User: Which part of the target does this binder cover? Here are the starting sequences.
Target, a secretion system C-terminal sorting domain-containing protein from Bacteria: MGQERIVIAAGADALTSGNKLLPQEFSMSEAYPNPFNSTTTLSVTLPHAAELNIRVFNIAGQQIAELADGTFGSGNHKITFDAAGLGSGLYFVRATVSEQPSQVQKVMLVR
Starting binder, a 75-residue minibinder: SSDEEIYELLNPILDILFYYIMEREGGSRSKESVIDYLRNVYSLLEELKEKASDELKEIFEIMLKSVKDAIEELQ

Backbone model:
């Protein structure tokens, strides 16, 4: 699992290489535990205050949870996914910050 | 170790699966295209499960059910 979005400027094309604004990245930790049986926790680190949205999707693409939505300050934010009422399976956690590319990770619920 | 090789094959498939599903949400892929991809993923998971350790087979069963349920939901 790698970090998407890190852009190393290779001379003149950094701004034209598809980087959003700047290499001002948010980071998202791997959820722990994973697999999990009831709850799992991840961290999002924001270099600046930003709109943060975190949603969880099943394999059919249906949103099954929203873990964060709104303006968050700079710093580290712990986000917990409580899977009460969900069945065992694969889920995708998508974090979207303002004008930056989304970051996605997969988590496995095993009851 | 065969489980490690299985993970190396599995991880890219799951990463691509998310983008296929989200591109359908954005309208760039048809429902039928996503279902066809999911059927291919199902077949591949079955093949990998046969090579997996007993412990990992249980995880594959959960994944297979999730994929099958998704196909049924999209139909």
């Amino acid at each position: 699992m790698g970090q998407e979005r890190i852009v190393i400027a290779a001379g003149a094309d950094a701004l034209t290489s598809g980087n959003k604004l700047l290499p001002q990245e948010f980071s998202m930790s791997e959820a722990y535990p994973n697999p999990f049986n009831s709850t799992t926790t991840l961290s999002v680190t924001l270099p600046h205050a930003a709109e943060l949205n975190i949603r969880v999707f099943n394999i059919a693409g249906q949103q099954i949870a929203e873990l964060a939505d709104g303006t968050f300050g700079s710093g580290n934010h712990k986000i917990t996914f409580d899977a009460a009422g969900l069945g065992s399976g694969l889920y995708f956690v998508r974090a979207t910050v303002s004008e930056q590319p989304s970051q996605v990770q997969k988590v496995m619920l095993v009851r | 170790s065969s489980d490690e090789e299985i993970y190396e094959l599995l991880n890219p498939i799951l990463d691509i699966l998310f983008y296929y599903i989200m591109e359908r949400e954005g309208g760039s892929r048809s429902k039928e295209s996503v279902i066809d991809y999911l059927r291919n993923v199902y077949s591949l998971l079955e093949e990998l499960k046969e090579k997996a350790s007993d412990e990992l087979k249980e995880i594959f069963e959960i994944m297979l059910k999730s994929v099958k349920d998704a196909i049924e939901e999209l139909q």

Advisor: It covers a mostly greasy patch on the target's strands, with F57, L90, F92, V104 and M108 at its heart and two positive residues, R94 and K106, among them. Beside it lies a loop, N58 to Q62, where I59 and A60 offer more nonpolar surface. The binder has three helices. Helix 1 does most of the work: L14, L17, F18, I21 and M22 pack on the target, and D15 forms a salt bridge with the target's K106. Helix 3 adds I62, M63, A70 and E73. Every structure and every binding effect discussed here is a model's estimate, plausible perhaps, but not a laboratory measurement.

User: Take E to Y at position 73. Is this edit harmful or helpful to the complex with the target?

Advisor: Helpful, by prediction, so this design becomes the parent. Position 73 is on helix 3, facing the target's loop. E73 packs on A60 and Q62 and hydrogen-bonds to Q62; Y73 is modelled keeping all of that. The gain may come from swapping a charged side chain for a broad aromatic one beside A60, while its hydroxyl can still hydrogen-bond.

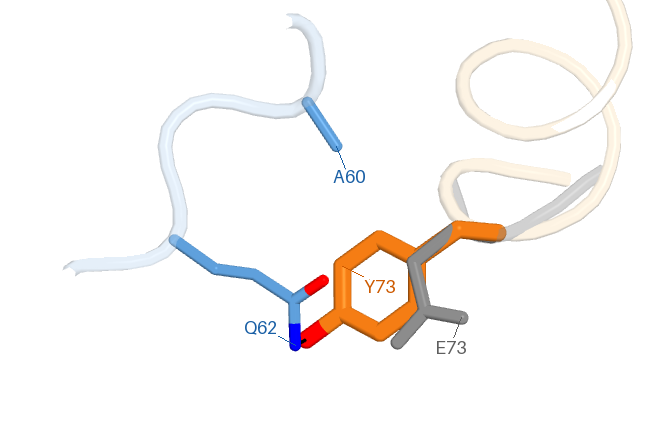
Close-up of E73Y, with the old side chain in gray, the new one in orange and the target's A60 and Q62 in blue. The close-ups each come from a single predicted structure, whose polar contacts are dashed; only those that persist from model to model count as bonds in the text.

User: With Y73 in place, E to A at position 25 comes next. Does the binder then bind the target more or less avidly?

Advisor: More avidly, the prediction says, and A25 joins the parent. Position 25 is near the end of helix 1, and neither E25 nor A25 has a steady contact with the target. Elsewhere, I21 gains packing on G61, while S66 loses its packing on I59 and a hydrogen bond to the backbone of L90. Those changes don't explain the gain.

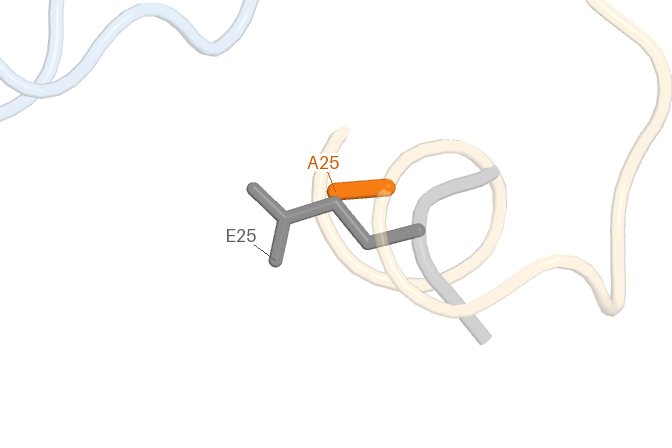
Close-up of E25A, with the old binder laid onto the new pose and no target residue near enough to be drawn.

User: Now three edits at once on that parent: D to N at position 15, F to M at position 18 and G to D at position 26. Do they strengthen or weaken the complex with the target?

Advisor: They strengthen it, according to the model, and all three are carried forward. All are on helix 1. D15's salt bridge with K106 gives way to N15's hydrogen bonds to the target's E4 and K106, plus packing on I6. F18 packs on F57, F92, R94 and V104; M18 keeps F92 and V104 and adds Q105. G26 touches nothing steadily, whereas D26 forms a salt bridge with R94, a natural match of opposite charges. The binder also shifts on the target: M22 now reaches F92 and R94, while L14 loses L90. The edits arrive together, so none can claim the gain.

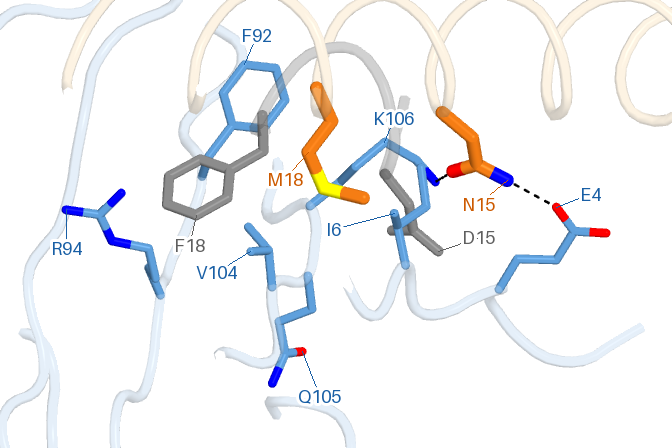
Close-up of F18M and D15N, with the target's E4, I6, F92, R94, V104, Q105 and K106.

User: On the shifted parent, what about N to D at position 11? Is it harmful or helpful?

Advisor: Neither; the predicted effect is roughly neutral, and the parent keeps N11. This residue, early in helix 1, only grazes K106. D11 makes a salt bridge with it, yet the expected binding doesn't improve. One possible reason is that K106 already has a polar partner in N15, leaving little for a second one to add.

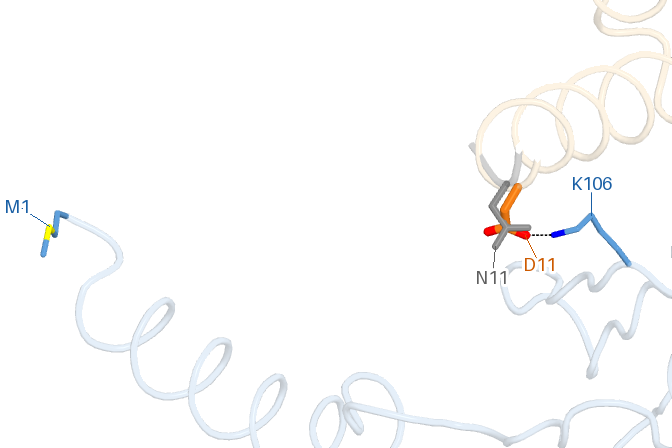
Close-up of N11D, with the target's M1 and K106.

User: And L to I at position 74? Does the binder bind more or less avidly after it?

Advisor: Apparently neither; predicted binding looks unchanged, and L74 stays. Position 74 is near the end of helix 3, at the edge of the interface. L74 makes only slight contact with A60, and I74 packs on it more firmly. Both are nonpolar and similar in size, so a small difference is unsurprising.

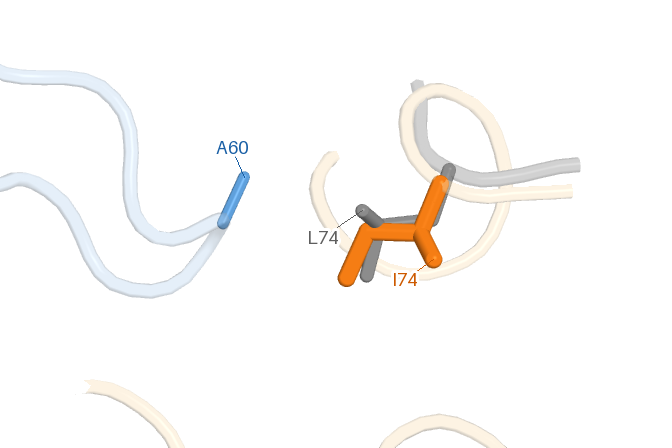
Close-up of L74I, with the target's A60.

User: Next, L to S at position 44. Does that strengthen or weaken the complex?

Advisor: It does neither, as far as the model can tell, so the parent is unchanged. Position 44 is on helix 2, and neither L44 nor S44 has a steady contact with the target. With no contact to win or lose, a neutral result for binding is easy to accept. It doesn't tell us whether the binder itself folds as well with a serine there.

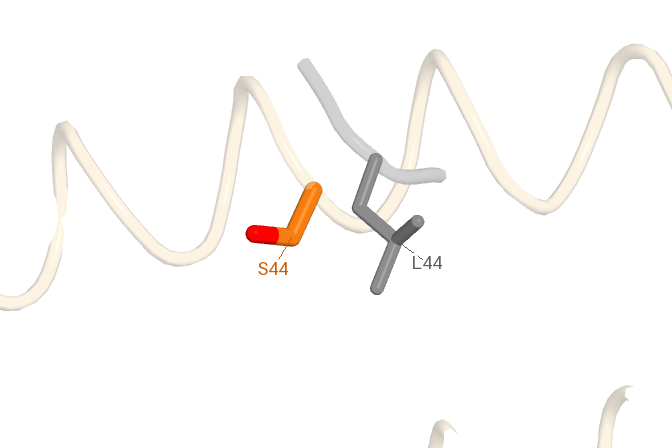
Close-up of L44S, with no target residue near enough to be drawn.

User: Another set of three: I to D at position 16, M to I at position 63 and K to R at position 65. Harmful or helpful?

Advisor: Helpful, by prediction, and the parent takes on all three. D16 on helix 1 and R65 on helix 3 have no steady target contact, just like the residues they replace. I63, also on helix 3, packs on M108 as M63 did. Around them, Y19 gains packing on V104 and A25 on G61, while I21 loses A60. The edited positions show no new contact that would account for the improvement, and it can't be assigned to any one of them.

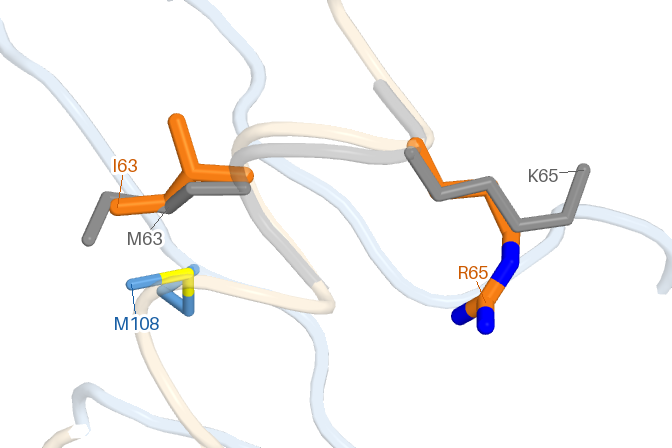
Close-up of M63I and K65R, with the target's M108.

User: From this newest parent, try M to F at position 18, I to V at position 21 and L to F at position 74. Is the target bound more or less avidly?

Advisor: Much less avidly, the model predicts, and the parent stands. F18 keeps F92 and V104 but loses Q105 and K106. V21, a smaller side chain, swaps I59 and F92 for A60. F74 does gain packing on A60. Nearby, M22 loses F92 and R94, and Y19 loses V104. The likely cost is the thinner packing around F92, though the three edits can't be separated.

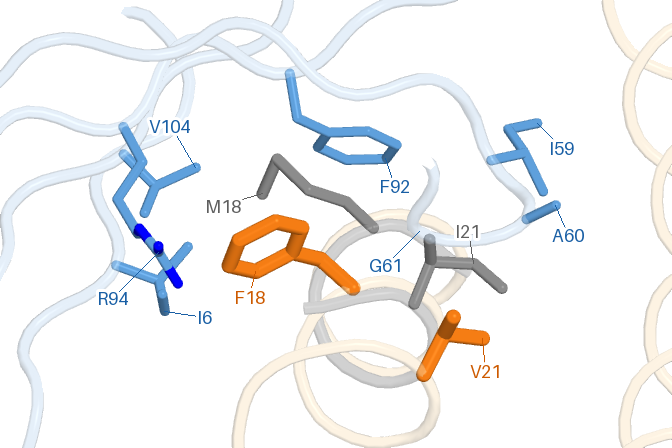
Close-up of M18F and I21V, with the target's I6, I59, A60, G61, F92, R94 and V104.

User: Then N to L at position 15, I to L at position 63 and Y to F at position 73. Do these strengthen or weaken the complex?

Advisor: Neither, by prediction; the set comes out about level with the parent, which is kept. L15 loses the hydrogen bond to K106 and barely meets it. L63 holds M108 and adds L90. F73 still packs on A60 and Q62 without a hydroxyl. V67, on helix 3, loses I59. Small gains and losses may cancel, but the set as a whole can't show which ones matter.

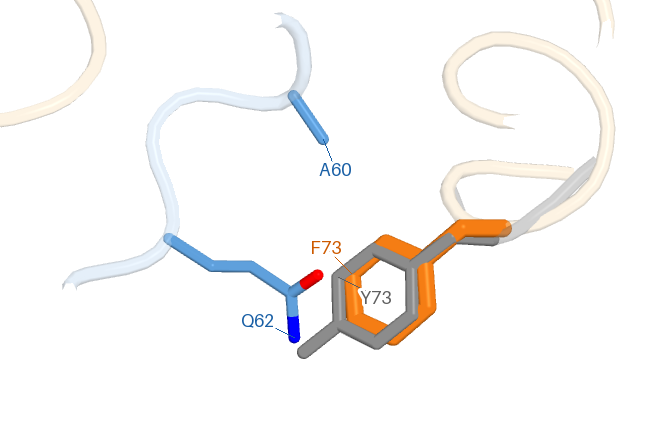
Close-up of Y73F, with the target's A60 and Q62.

User: Let's look at position 22 alone, M to K. Harmful or helpful?

Advisor: Harmful, and by a wide margin in the prediction; M22 remains. In the parent, M22 sits on helix 1 and packs on F57, F92, R94 and V104. K22 keeps only V104 and gains a hydrogen bond to S102. A positive charge suits this spot poorly, it seems, with aromatic surface and the equally positive R94 close by.

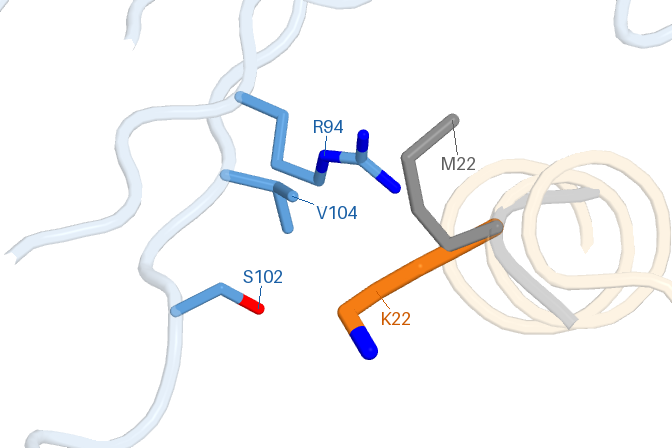
Close-up of M22K, with the old binder laid onto the new pose and the target's R94, S102 and V104.

User: What if position 22 goes from M to Y instead? Does the binder hold the target more or less avidly?

Advisor: Far less avidly, the model expects, so the parent is kept again. Y22 packs on R94 and V104 but loses both aromatic neighbors, F57 and F92. A25 also loses G61, and V67 loses I59. The bulkier, rigid ring probably fits less well here than methionine's flexible chain.

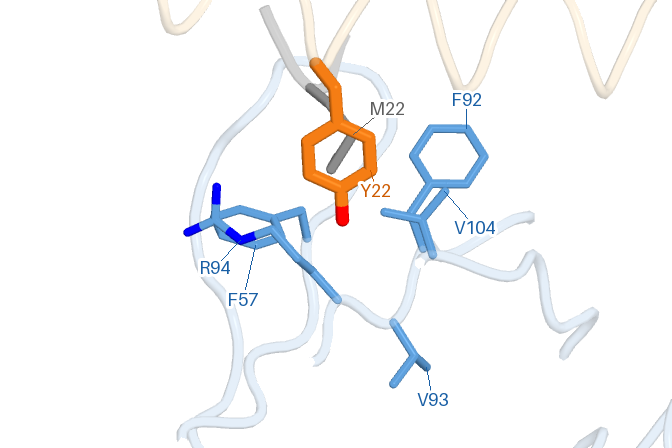
Close-up of M22Y, with the target's F57, F92, V93, R94 and V104.

User: Over on helix 3, I to L at position 62. Does it strengthen or weaken the complex?

Advisor: Neither, in the model's estimate; the parent keeps I62. Both I62 and L62 pack on S88 and V110 at the target's edge. They are equally greasy and nearly the same size, which fits the flat result.

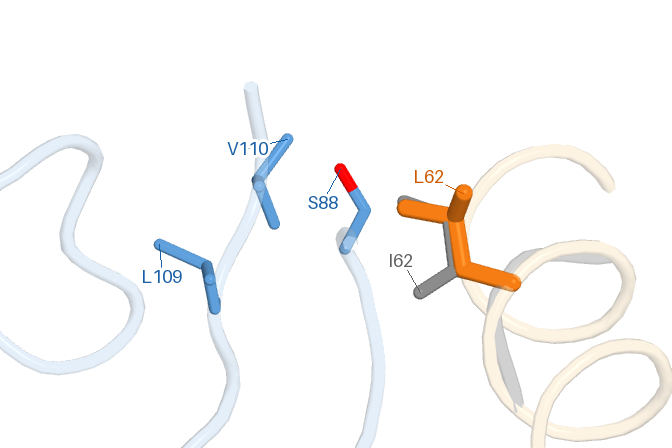
Close-up of I62L, with the old binder laid onto the new pose and the target's S88, L109 and V110.

User: Back to position 22, with M to Q. Is that harmful or helpful?

Advisor: Roughly neutral, by prediction, and M22 stays. Q22 gives up packing on F57 and F92 but keeps V104 and hydrogen-bonds to R94. An uncharged polar chain of similar length may repay with that bond what it loses in greasy contact.

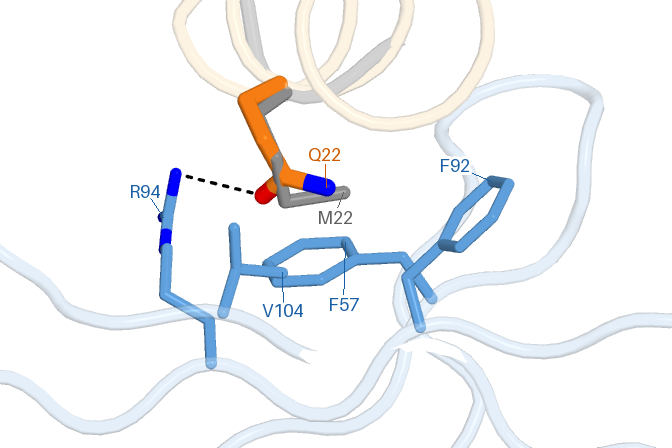
Close-up of M22Q, with the old binder laid onto the new pose and the target's F57, F92, R94 and V104.

User: And M to W at the same position? More or less avid binding?

Advisor: Much less avid, the prediction says, and the parent is unchanged. W22 packs on the same four residues as M22, and N11 even gains a hydrogen bond to K106. Against that, A25 loses G61 and V67 loses I59. Tryptophan's bulk may disturb the fit around it, but the contacts alone don't explain so large a drop.

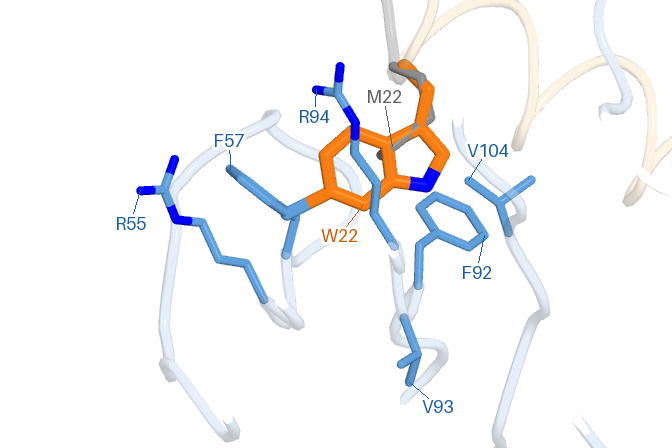
Close-up of M22W, with the old binder laid onto the new pose and the target's R55, F57, F92, V93, R94 and V104.

User: Now I to V at position 21, M to A at position 22 and Y to R at position 73, together. Do they strengthen or weaken the complex?

Advisor: They weaken it severely, in the model's view, and none is adopted. V21 still packs on I59 and F92. A22 is left with faint touches to R94 and V104, and R73 with faint touches to N58 and Q62. Y19, A25 and V67 each lose a contact as well. Too little side chain at position 22 is a plausible part of the problem, but the blame can't be divided.

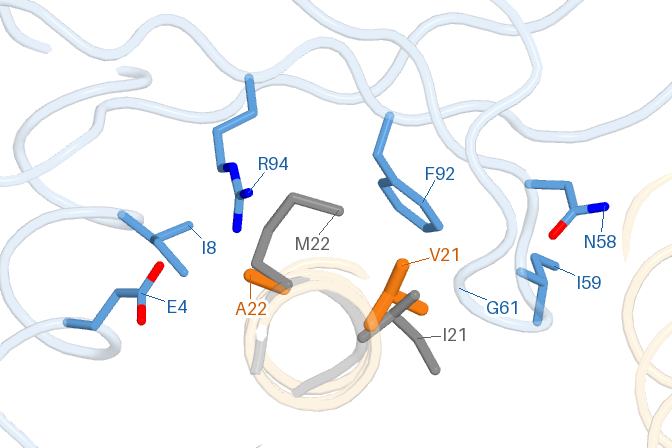
Close-up of I21V and M22A, with the old binder laid onto the new pose and the target's E4, I8, N58, I59, G61, F92 and R94.

User: Position 19 on helix 1, then: Y to M. Harmful or helpful?

Advisor: Neither, by prediction, and Y19 is retained. Y19 packs on V104; M19 has no steady contact with the target. That single contact appears to contribute little.

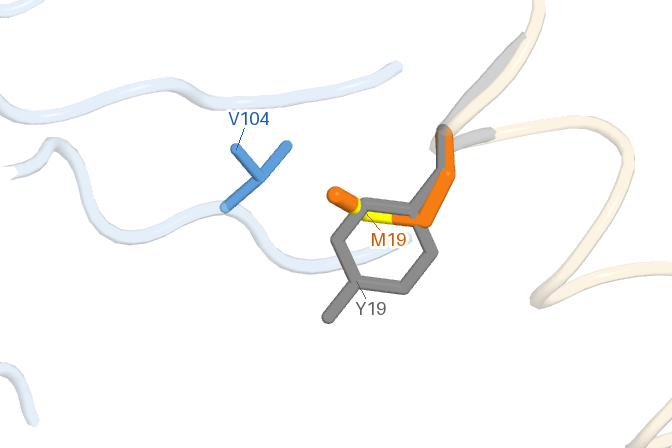
Close-up of Y19M, with the target's V104.

User: One more set: M to R at position 22, S to A at position 66 and L to A at position 74. Is the target bound more or less avidly?

Advisor: Far less avidly, it is predicted, so the parent holds. The model can't settle on how this binder sits, so its contacts aren't worth reading. In the parent, M22 packs on F57, F92, R94 and V104, S66 packs on I59, and L74 just brushes A60. R22 would bring a positive charge close to R94, a likely handicap, but the other two edits may contribute.

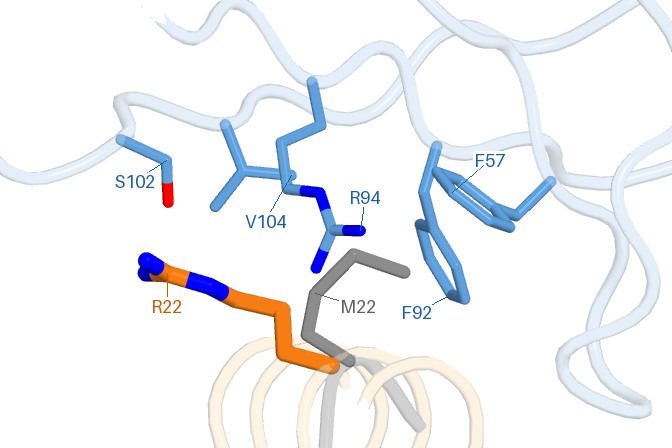
Close-up of M22R, with the variant laid onto the parent's pose and the target's F57, F92, R94, S102 and V104.

User: Which design stands as the best, then?

Advisor: The parent with D16, I63 and R65, which also carries N15, M18, A25, D26 and Y73. It is predicted to bind far better than the starting design.
Best design: SSDEEIYELLNPILNDLMYYIMERADGSRSKESVIDYLRNVYSLLEELKEKASDELKEIFEIILRSVKDAIEYLQ

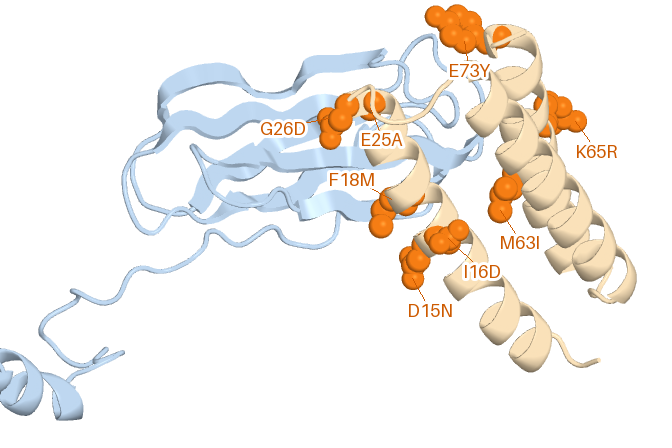
The whole complex, with the target in pale blue, the binder in pale orange and the side chains that differ from the start as orange spheres.

User: What does this target want from a binder?

Advisor: The predictions favor a greasy face on helix 1, with L14, L17, M18, I21 and M22 lying over I59, F92, V104 and their neighbors. Position 22 is the most sensitive one tested. It favors a flexible, uncharged chain, M or Q; K, Y and W each cost a great deal alone, and A and R appear only in sets that fare badly.

Around that face, polar groups should suit the target's positive residues. N15 hydrogen-bonds to K106 and D26 pairs with R94, though both arrived in a joint edit, and a further acid at position 11 adds nothing.

On helix 3, position 73 favors an aromatic over E. F there is tolerated within a neutral set, so the hydroxyl may not be essential. Position 62 accepts I or L against S88 and V110, and position 63 seems to accept M, I or L against M108, though it was only changed alongside others.

Avoid positive charge or a bulky ring at position 22, and be wary of shrinking I21 or returning to F18, since both appear only in sets that lose. And don't judge by contacts alone: W22 keeps all of M22's and is still predicted to bind far worse.